Shaping a nanobody for the OriC-binding nucleoid-associated protein

Our target is the OriC-binding nucleoid-associated protein of Enterobacteriaceae, possibly a single domain of it. Its sequence is: MTAQEYLLKFRKINSLESLEKLYDHLNYTLTDDQDIINMYRAADHRRAELVSGGRLFDLGQVPKSVWHYVQ

Our binder is a nanobody, which starts as: QVQLVESGGGLVQTGDSLRLSCAASGRSISTYTMGWFRQAPGKERELVAAIFALRDITYYADFAKGRFTISRDNAKNMLYLRMSSLKPEDTAVYYCAASGLGQTMLDADFVGYWGQGTQVTVSS

Numbering runs sequentially along each chain, without an antibody scheme. All the structures and binding effects here come from computer prediction, and none from a laboratory measurement.

The site on the target is mostly helical, taking in Y23, N27, D33, I36, I37, Y40, R41, D44, R47, K64 and W67, with L30, T31, V70 and Q71 in loops.

The nanobody meets it with two loops. In CDR2, F52 rests against the target's I37 and Y40, I57 against D33, I36 and I37, and R55 hydrogen-bonds to the backbone of N27 and L30. In CDR3, T104 hydrogen-bonds to the target's Y23 and leans on Y40, M105 lies across I37, Y40, R41 and D44, and both bond to D44 through their backbones. The binder's D109 touches the target's K64, while F110 sits on W67 and makes a backbone hydrogen bond to Q71.

Each candidate edits the incumbent, meaning the best nanobody so far, and is compared with it.

Were the binder to carry V111I, how would it fare against the starting design?

Prediction: Likely on par, so the incumbent stays. V111 in CDR3 only grazes the target's Q71, and isoleucine makes no lasting contact. A small change at the fringe seems to matter little.

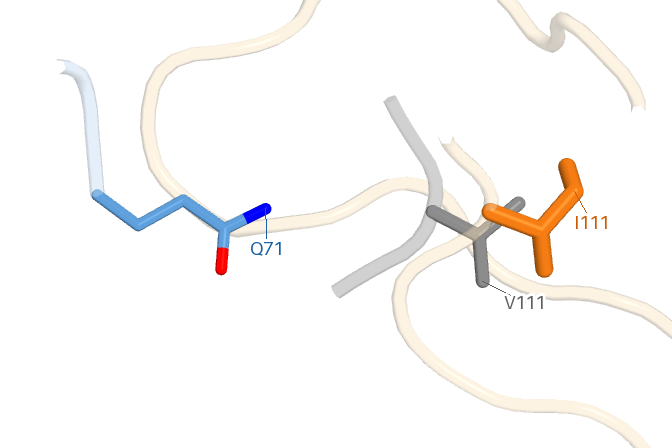
V111I near the target's Q71, with the old side chain gray, the new one orange and target residues blue, as in all close-ups. Here and below, any dashes link polar atoms that lie close in one sampled model; a bond that most other predictions lack is treated as absent in the text.

Can you tell whether R55I helps or harms the interface?

Prediction: Binding likely suffers. Arginine donates hydrogen bonds to the backbone of the target's N27 and L30, which an isoleucine side chain cannot do. That loss is a plausible cause, but this complex cannot be modelled with confidence, so the new contacts are unknown.

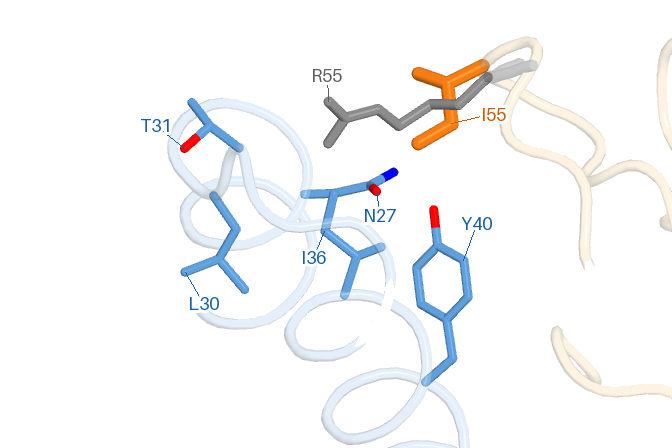
R55I with the target's N27, L30 and T31.

In what direction, if any, would R55L together with I57V move binding?

Prediction: Downward. Leucine also lacks arginine's donors, and valine shortens the side chain that lay against the target's D33, I36 and I37. Again the binder's placement is uncertain, and we cannot divide the cost between these CDR2 edits.

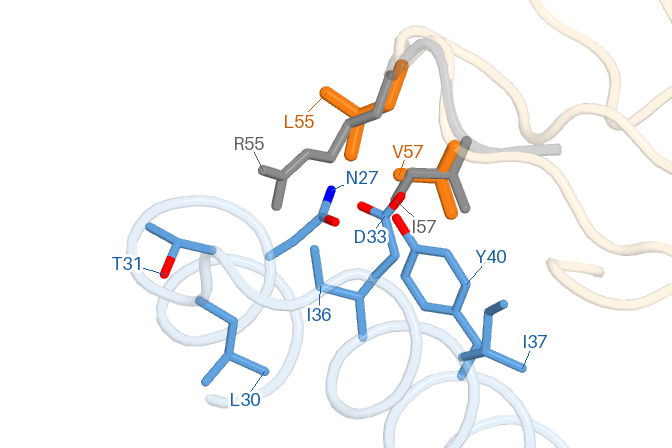
R55L and I57V with the target's N27, L30, D33, I36 and I37.

After Q103L, how well does the nanobody bind?

Prediction: Probably better than before, and this candidate becomes the incumbent. Glutamine at this CDR3 position only brushes the target's D44, W67, V70 and Q71, whereas leucine settles against D44, W67 and V70. Tryptophan and valine offer a greasy surface, which a nonpolar side chain presumably covers better than an amide.

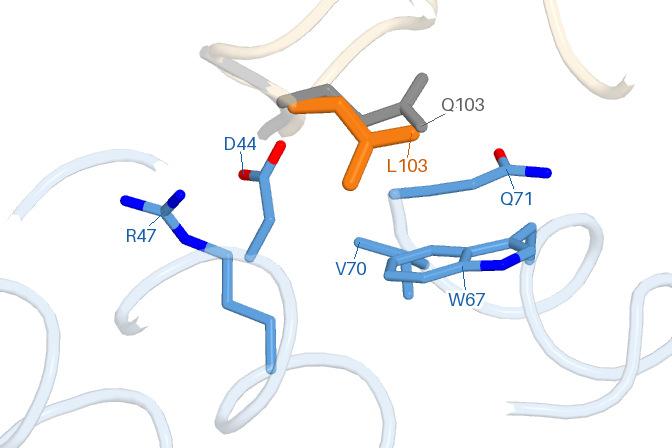
Q103L with the target's D44, W67 and V70.

What do L101P and M105G together do to recognition of the target?

Prediction: Recognition suffers. Position 101 in CDR3 stays marginal, with proline just reaching the target's Q71. Glycine keeps the backbone bond to D44 but gives up methionine's packing on I37, Y40, R41 and D44. The binder's T104 also trades its hydrogen bond to the target's Y23 for one to D44, and D109 loses its salt bridge with K64. The missing methionine is the natural suspect, though the pair cannot prove it.

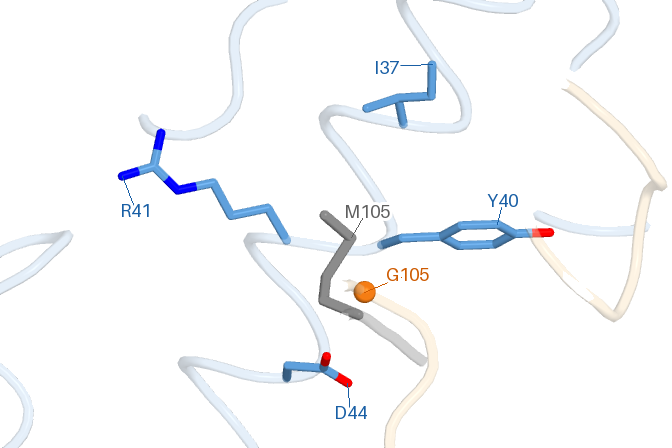
M105G with the target's I37, Y40, R41 and D44.

How does the R55Q variant compare with the incumbent in affinity?

Prediction: It falls short. In the incumbent, arginine lies against the target's N27 and bonds to the backbone of N27 and L30. Glutamine still hydrogen-bonds to N27, backbone included, but loses L30. Polarity alone seems insufficient; arginine's reach and multiple donors probably matter.

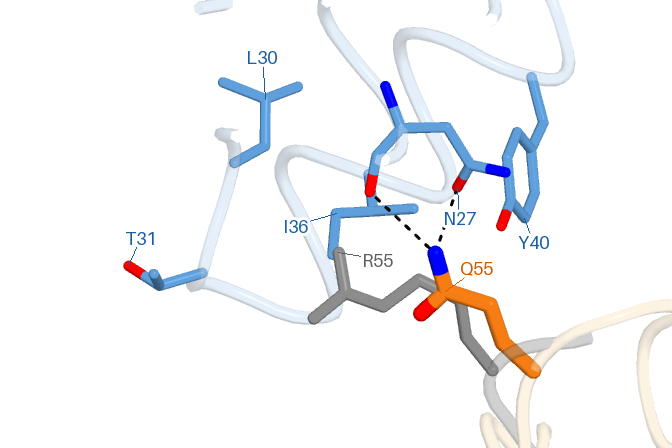
R55Q with the target's N27, L30 and T31.

Were the binder to carry L101I and F110Q, how would it fare?

Prediction: Likely better than the incumbent, and both edits go forward. Isoleucine, like leucine, only skims the target's V70 and Q71. F110 lay against the target's W67 and H68; glutamine keeps W67 and adds a hydrogen bond to D44. Elsewhere, the binder's D107 gains a salt bridge with the target's R41, while D109 loses its bridge with K64. The new polar contacts may explain the gain, but neither edit is tested alone.

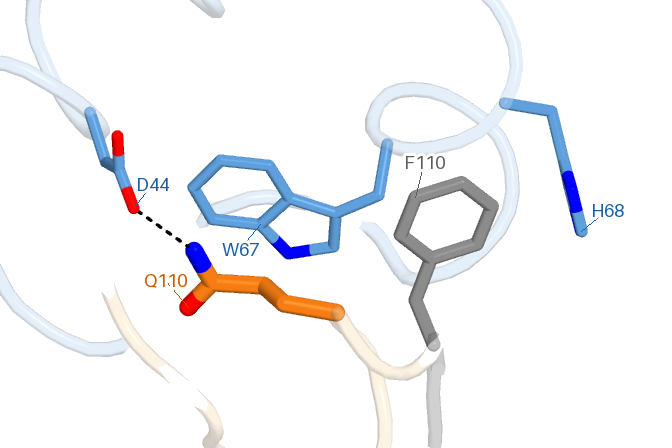
F110Q with the target's D44, W67 and H68.

Would you say F52T helps or harms the interface?

Prediction: Binding likely suffers a great deal. The phenylalanine ring spans the target's I37 and Y40, while threonine reaches only Y40. The binder's Y59 now touches I37, but M105 loses its packing on D44, and T104 swaps its bond to Y23 for one to D44. A small polar residue apparently leaves this hydrophobic patch underfilled and unsettles CDR3 too.

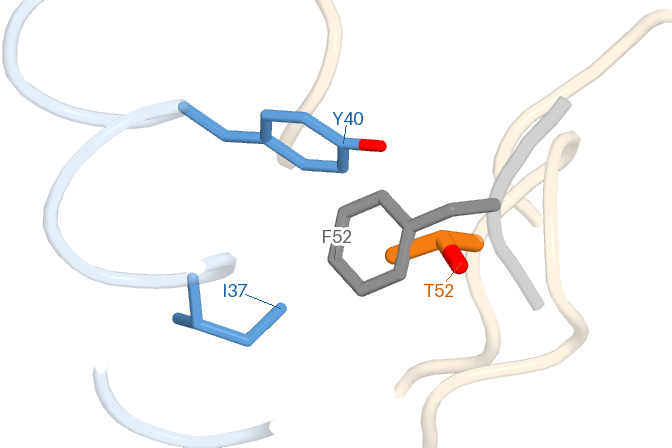
F52T with the target's I37 and Y40.

Which way, if any, would I101P move binding?

Prediction: Sharply upward, giving us a new incumbent. The contacts do not explain it, since both residues merely graze the target's V70 and Q71. Proline restricts the backbone, so it may hold CDR3 in a shape that suits the site. This also strengthens the suspicion that M105G was the costly half of the earlier L101P pair.

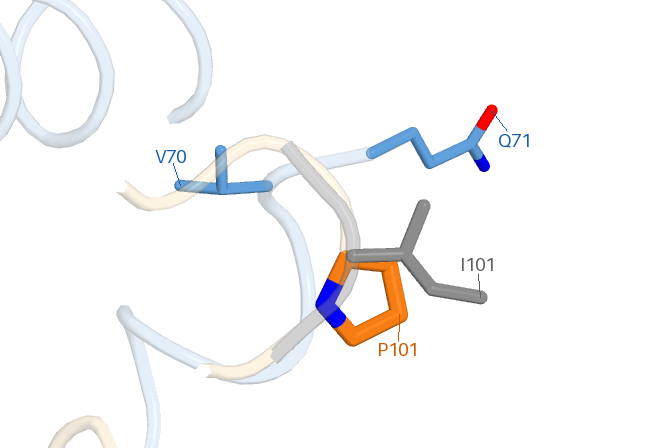
I101P with the target's V70 and Q71.

After D107W and D109Y, how well does the nanobody bind?

Prediction: Probably far less well than before. Tryptophan at 107 gives up the salt bridge with the target's R41 and finds no stable partner. Tyrosine at 109 keeps contact with the target's K64 and adds W67. Together the edits strip negative charge from CDR3 beside positive target residues, and aromatic bulk apparently does not compensate.

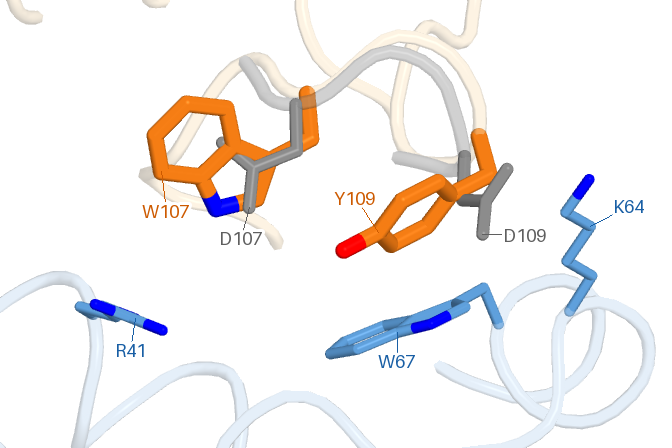
D107W and D109Y with the target's R41, K64 and W67.

How do P101L and L103A together affect recognition?

Prediction: Recognition suffers badly. Leucine at 101 skims the target's V70 and Q71 as proline did, but without constraining the backbone. Alanine at 103 loses W67 and V70 and scarcely reaches D44. The binder's D109 regains its salt bridge with the target's K64, to little avail. Both edited positions give up a residue that helped earlier, so either or both may be responsible.

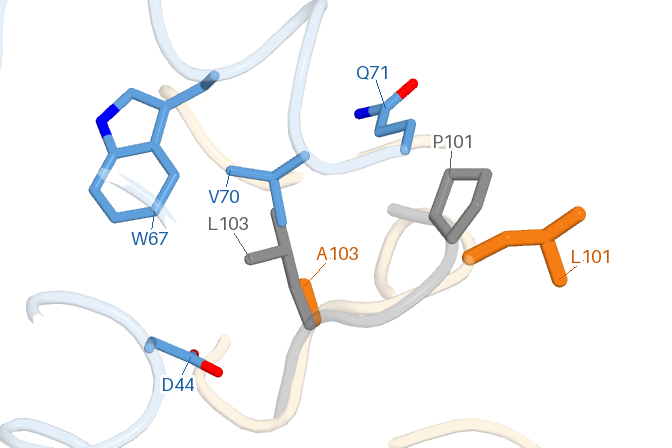
P101L and L103A with the target's D44, W67, V70 and Q71.

Where does the G102D variant stand against the incumbent in affinity?

Prediction: It falls far short. The binder's G102 in CDR3 lies just within reach of the target's D44, R47, V70 and Q71, while aspartate presses against V70. A charge beside a valine, and near the acidic D44, is probably unwelcome. The loop may also need a backbone shape that glycine adopts most easily.

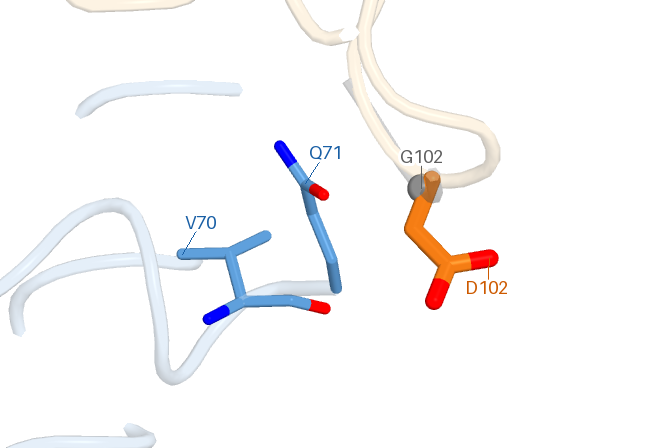
G102D with the target's V70 and Q71.

Were the binder to carry P101V, how would it fare?

Prediction: Likely worse than the incumbent. Valine has the same faint contact with the target's V70 and Q71, so the contacts offer no explanation. It is close to proline in size, which points again to backbone restraint as proline's contribution.

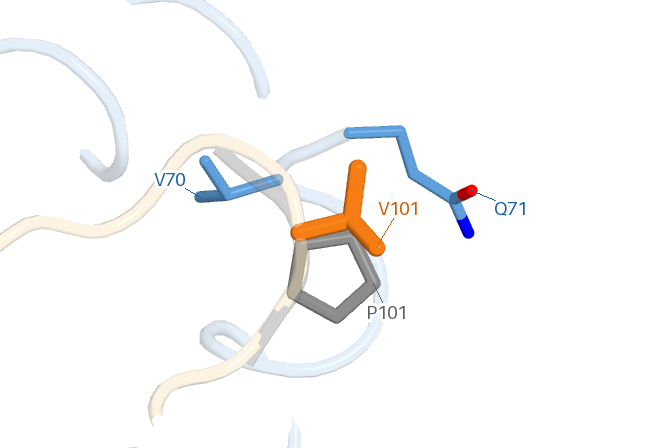
P101V with the target's V70 and Q71.

Can you tell what M105R does to the interface?

Prediction: Binding likely suffers severely. Methionine fits along the target's I37, Y40, R41 and D44. Arginine could in principle pair with D44, but it would also bring positive charge next to R41 and onto a hydrophobic patch. That remains an inference, since no dependable arrangement of the complex emerges.

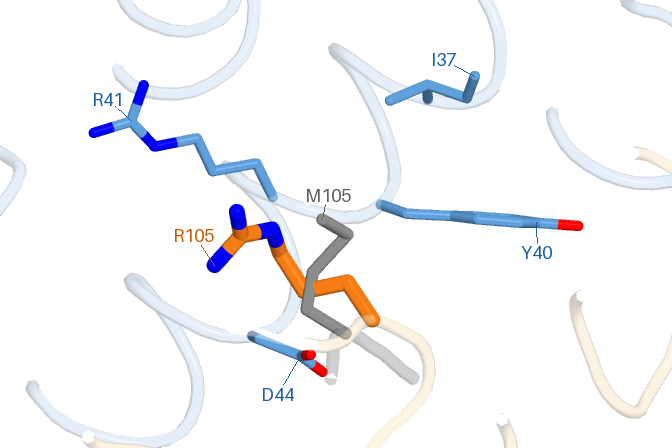
M105R with the target's I37, Y40, R41 and D44.

In what direction, if any, would G102L move binding?

Prediction: Downward. Leucine rests on the target's V70, which glycine only brushed. The binder's D109 also gains contact with the target's W67, and both D109 and V111 make backbone hydrogen bonds to Q71. These additions do not explain a decline; perhaps accommodating a side chain here strains the loop.

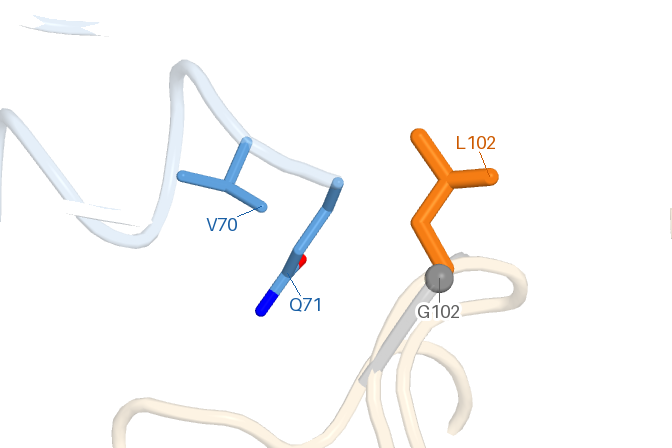
G102L with the target's V70 and Q71.

After R55N and P101S, how well does the nanobody bind?

Prediction: Probably much less well than before. The short asparagine bonds to the target's Y40 instead of the backbone of N27 and L30, and the binder's Y59 comes against I37. Serine keeps the faint touch on the target's V70 and Q71 but lacks proline's rigidity. Other single edits at each position already cost something, so both may contribute.

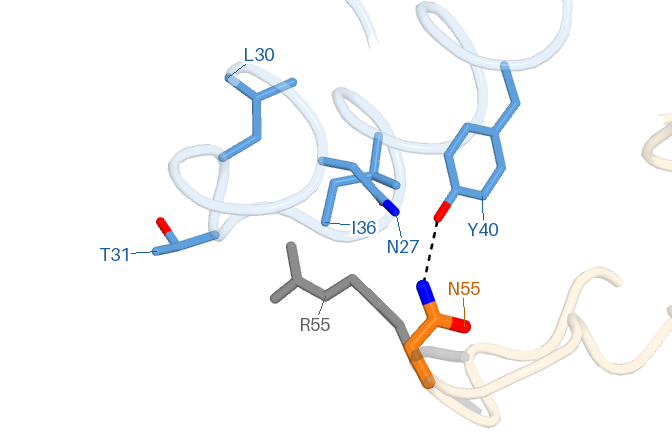
R55N with the target's N27, L30 and Y40.

What effect does G102F have on recognition?

Prediction: Recognition suffers. Phenylalanine leans on the target's Q71 in place of glycine's light contacts, and the binder's D109 picks up W67. Acidic, aliphatic and aromatic replacements all trail glycine, suggesting that its small size or backbone freedom is what counts.

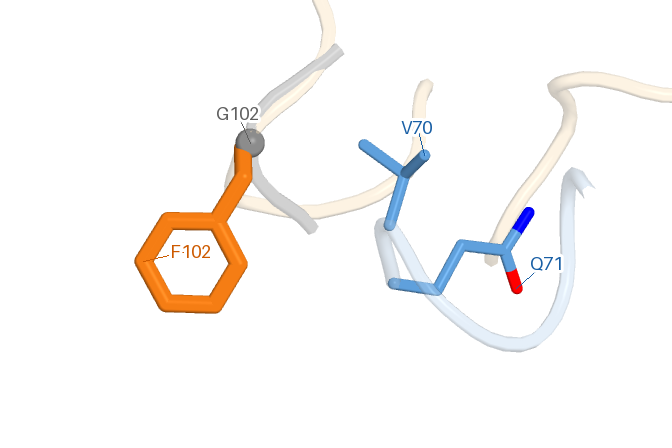
G102F with the target's V70 and Q71.

How does a variant with L103A and D109E compare with the incumbent in affinity?

Prediction: It falls well short. Alanine again abandons the target's W67 and V70 and hardly meets D44. Glutamate keeps the charge at 109 but only brushes the target's K64 and W67, where aspartate sat against K64. Both pairs containing L103A fare badly, which implicates the lost leucine without clearing its partner edits.

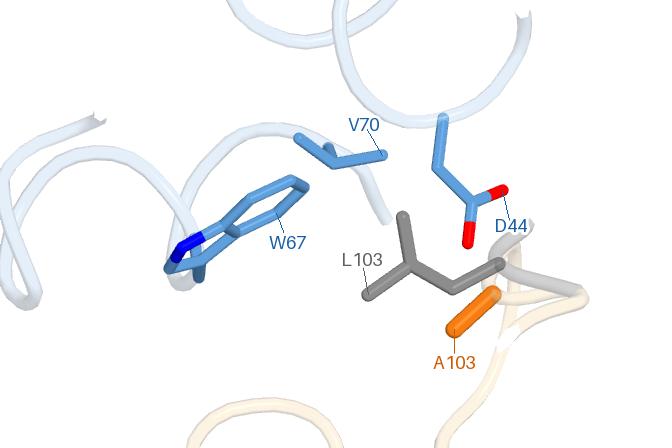
L103A with the target's D44, W67 and V70.

Were the binder to carry P101S and L103H, how would it fare?

Prediction: Likely worse than the incumbent. Histidine stays against the target's W67 and V70 and hydrogen-bonds to their backbones, but drops leucine's contact with D44. Serine remains at the margin by V70 and Q71, and the binder's M105 loses the target's I37. With proline removed at the same time, we cannot judge histidine on its own.

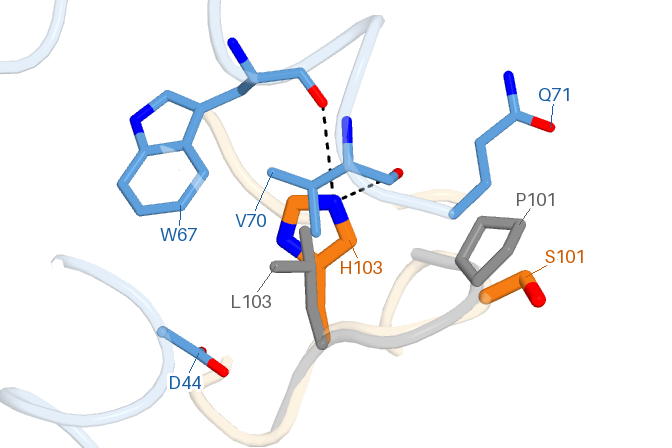
P101S and L103H with the target's D44, W67, V70 and Q71.

The best design overall carries L101P, Q103L and F110Q relative to the start. It is predicted to bind far better than the starting nanobody, with a confidently modelled interface. Its sequence is: QVQLVESGGGLVQTGDSLRLSCAASGRSISTYTMGWFRQAPGKERELVAAIFALRDITYYADFAKGRFTISRDNAKNMLYLRMSSLKPEDTAVYYCAASGPGLTMLDADQVGYWGQGTQVTVSS

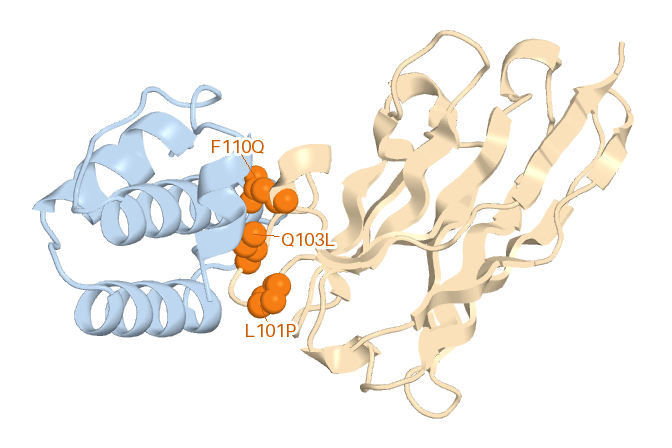
The whole final complex, with the target pale blue, the binder pale orange and side chains that differ from the start as orange spheres.

So what does this target want from a binder? The predictions favor substantial nonpolar side chains on its hydrophobic patches: the binder's F52 and M105 over the target's I37 and Y40, I57 alongside, and L103 against W67 and V70. They favor arginine at binder position 55, long enough to bond to the backbone of the target's N27 and L30. The best design also offers T104 to the target's Y23, Q110 to D44 and W67, and the acidic D107 and D109 to R41 and K64, though these preferences are not tested singly.

The predictions also favor proline at binder position 101 and glycine at 102, probably for the shape they give CDR3. They argue against shrinking the packing residues, replacing R55, putting positive charge at 105, exchanging both aspartates for aromatics, or adding a side chain at 102, even one that makes new contacts.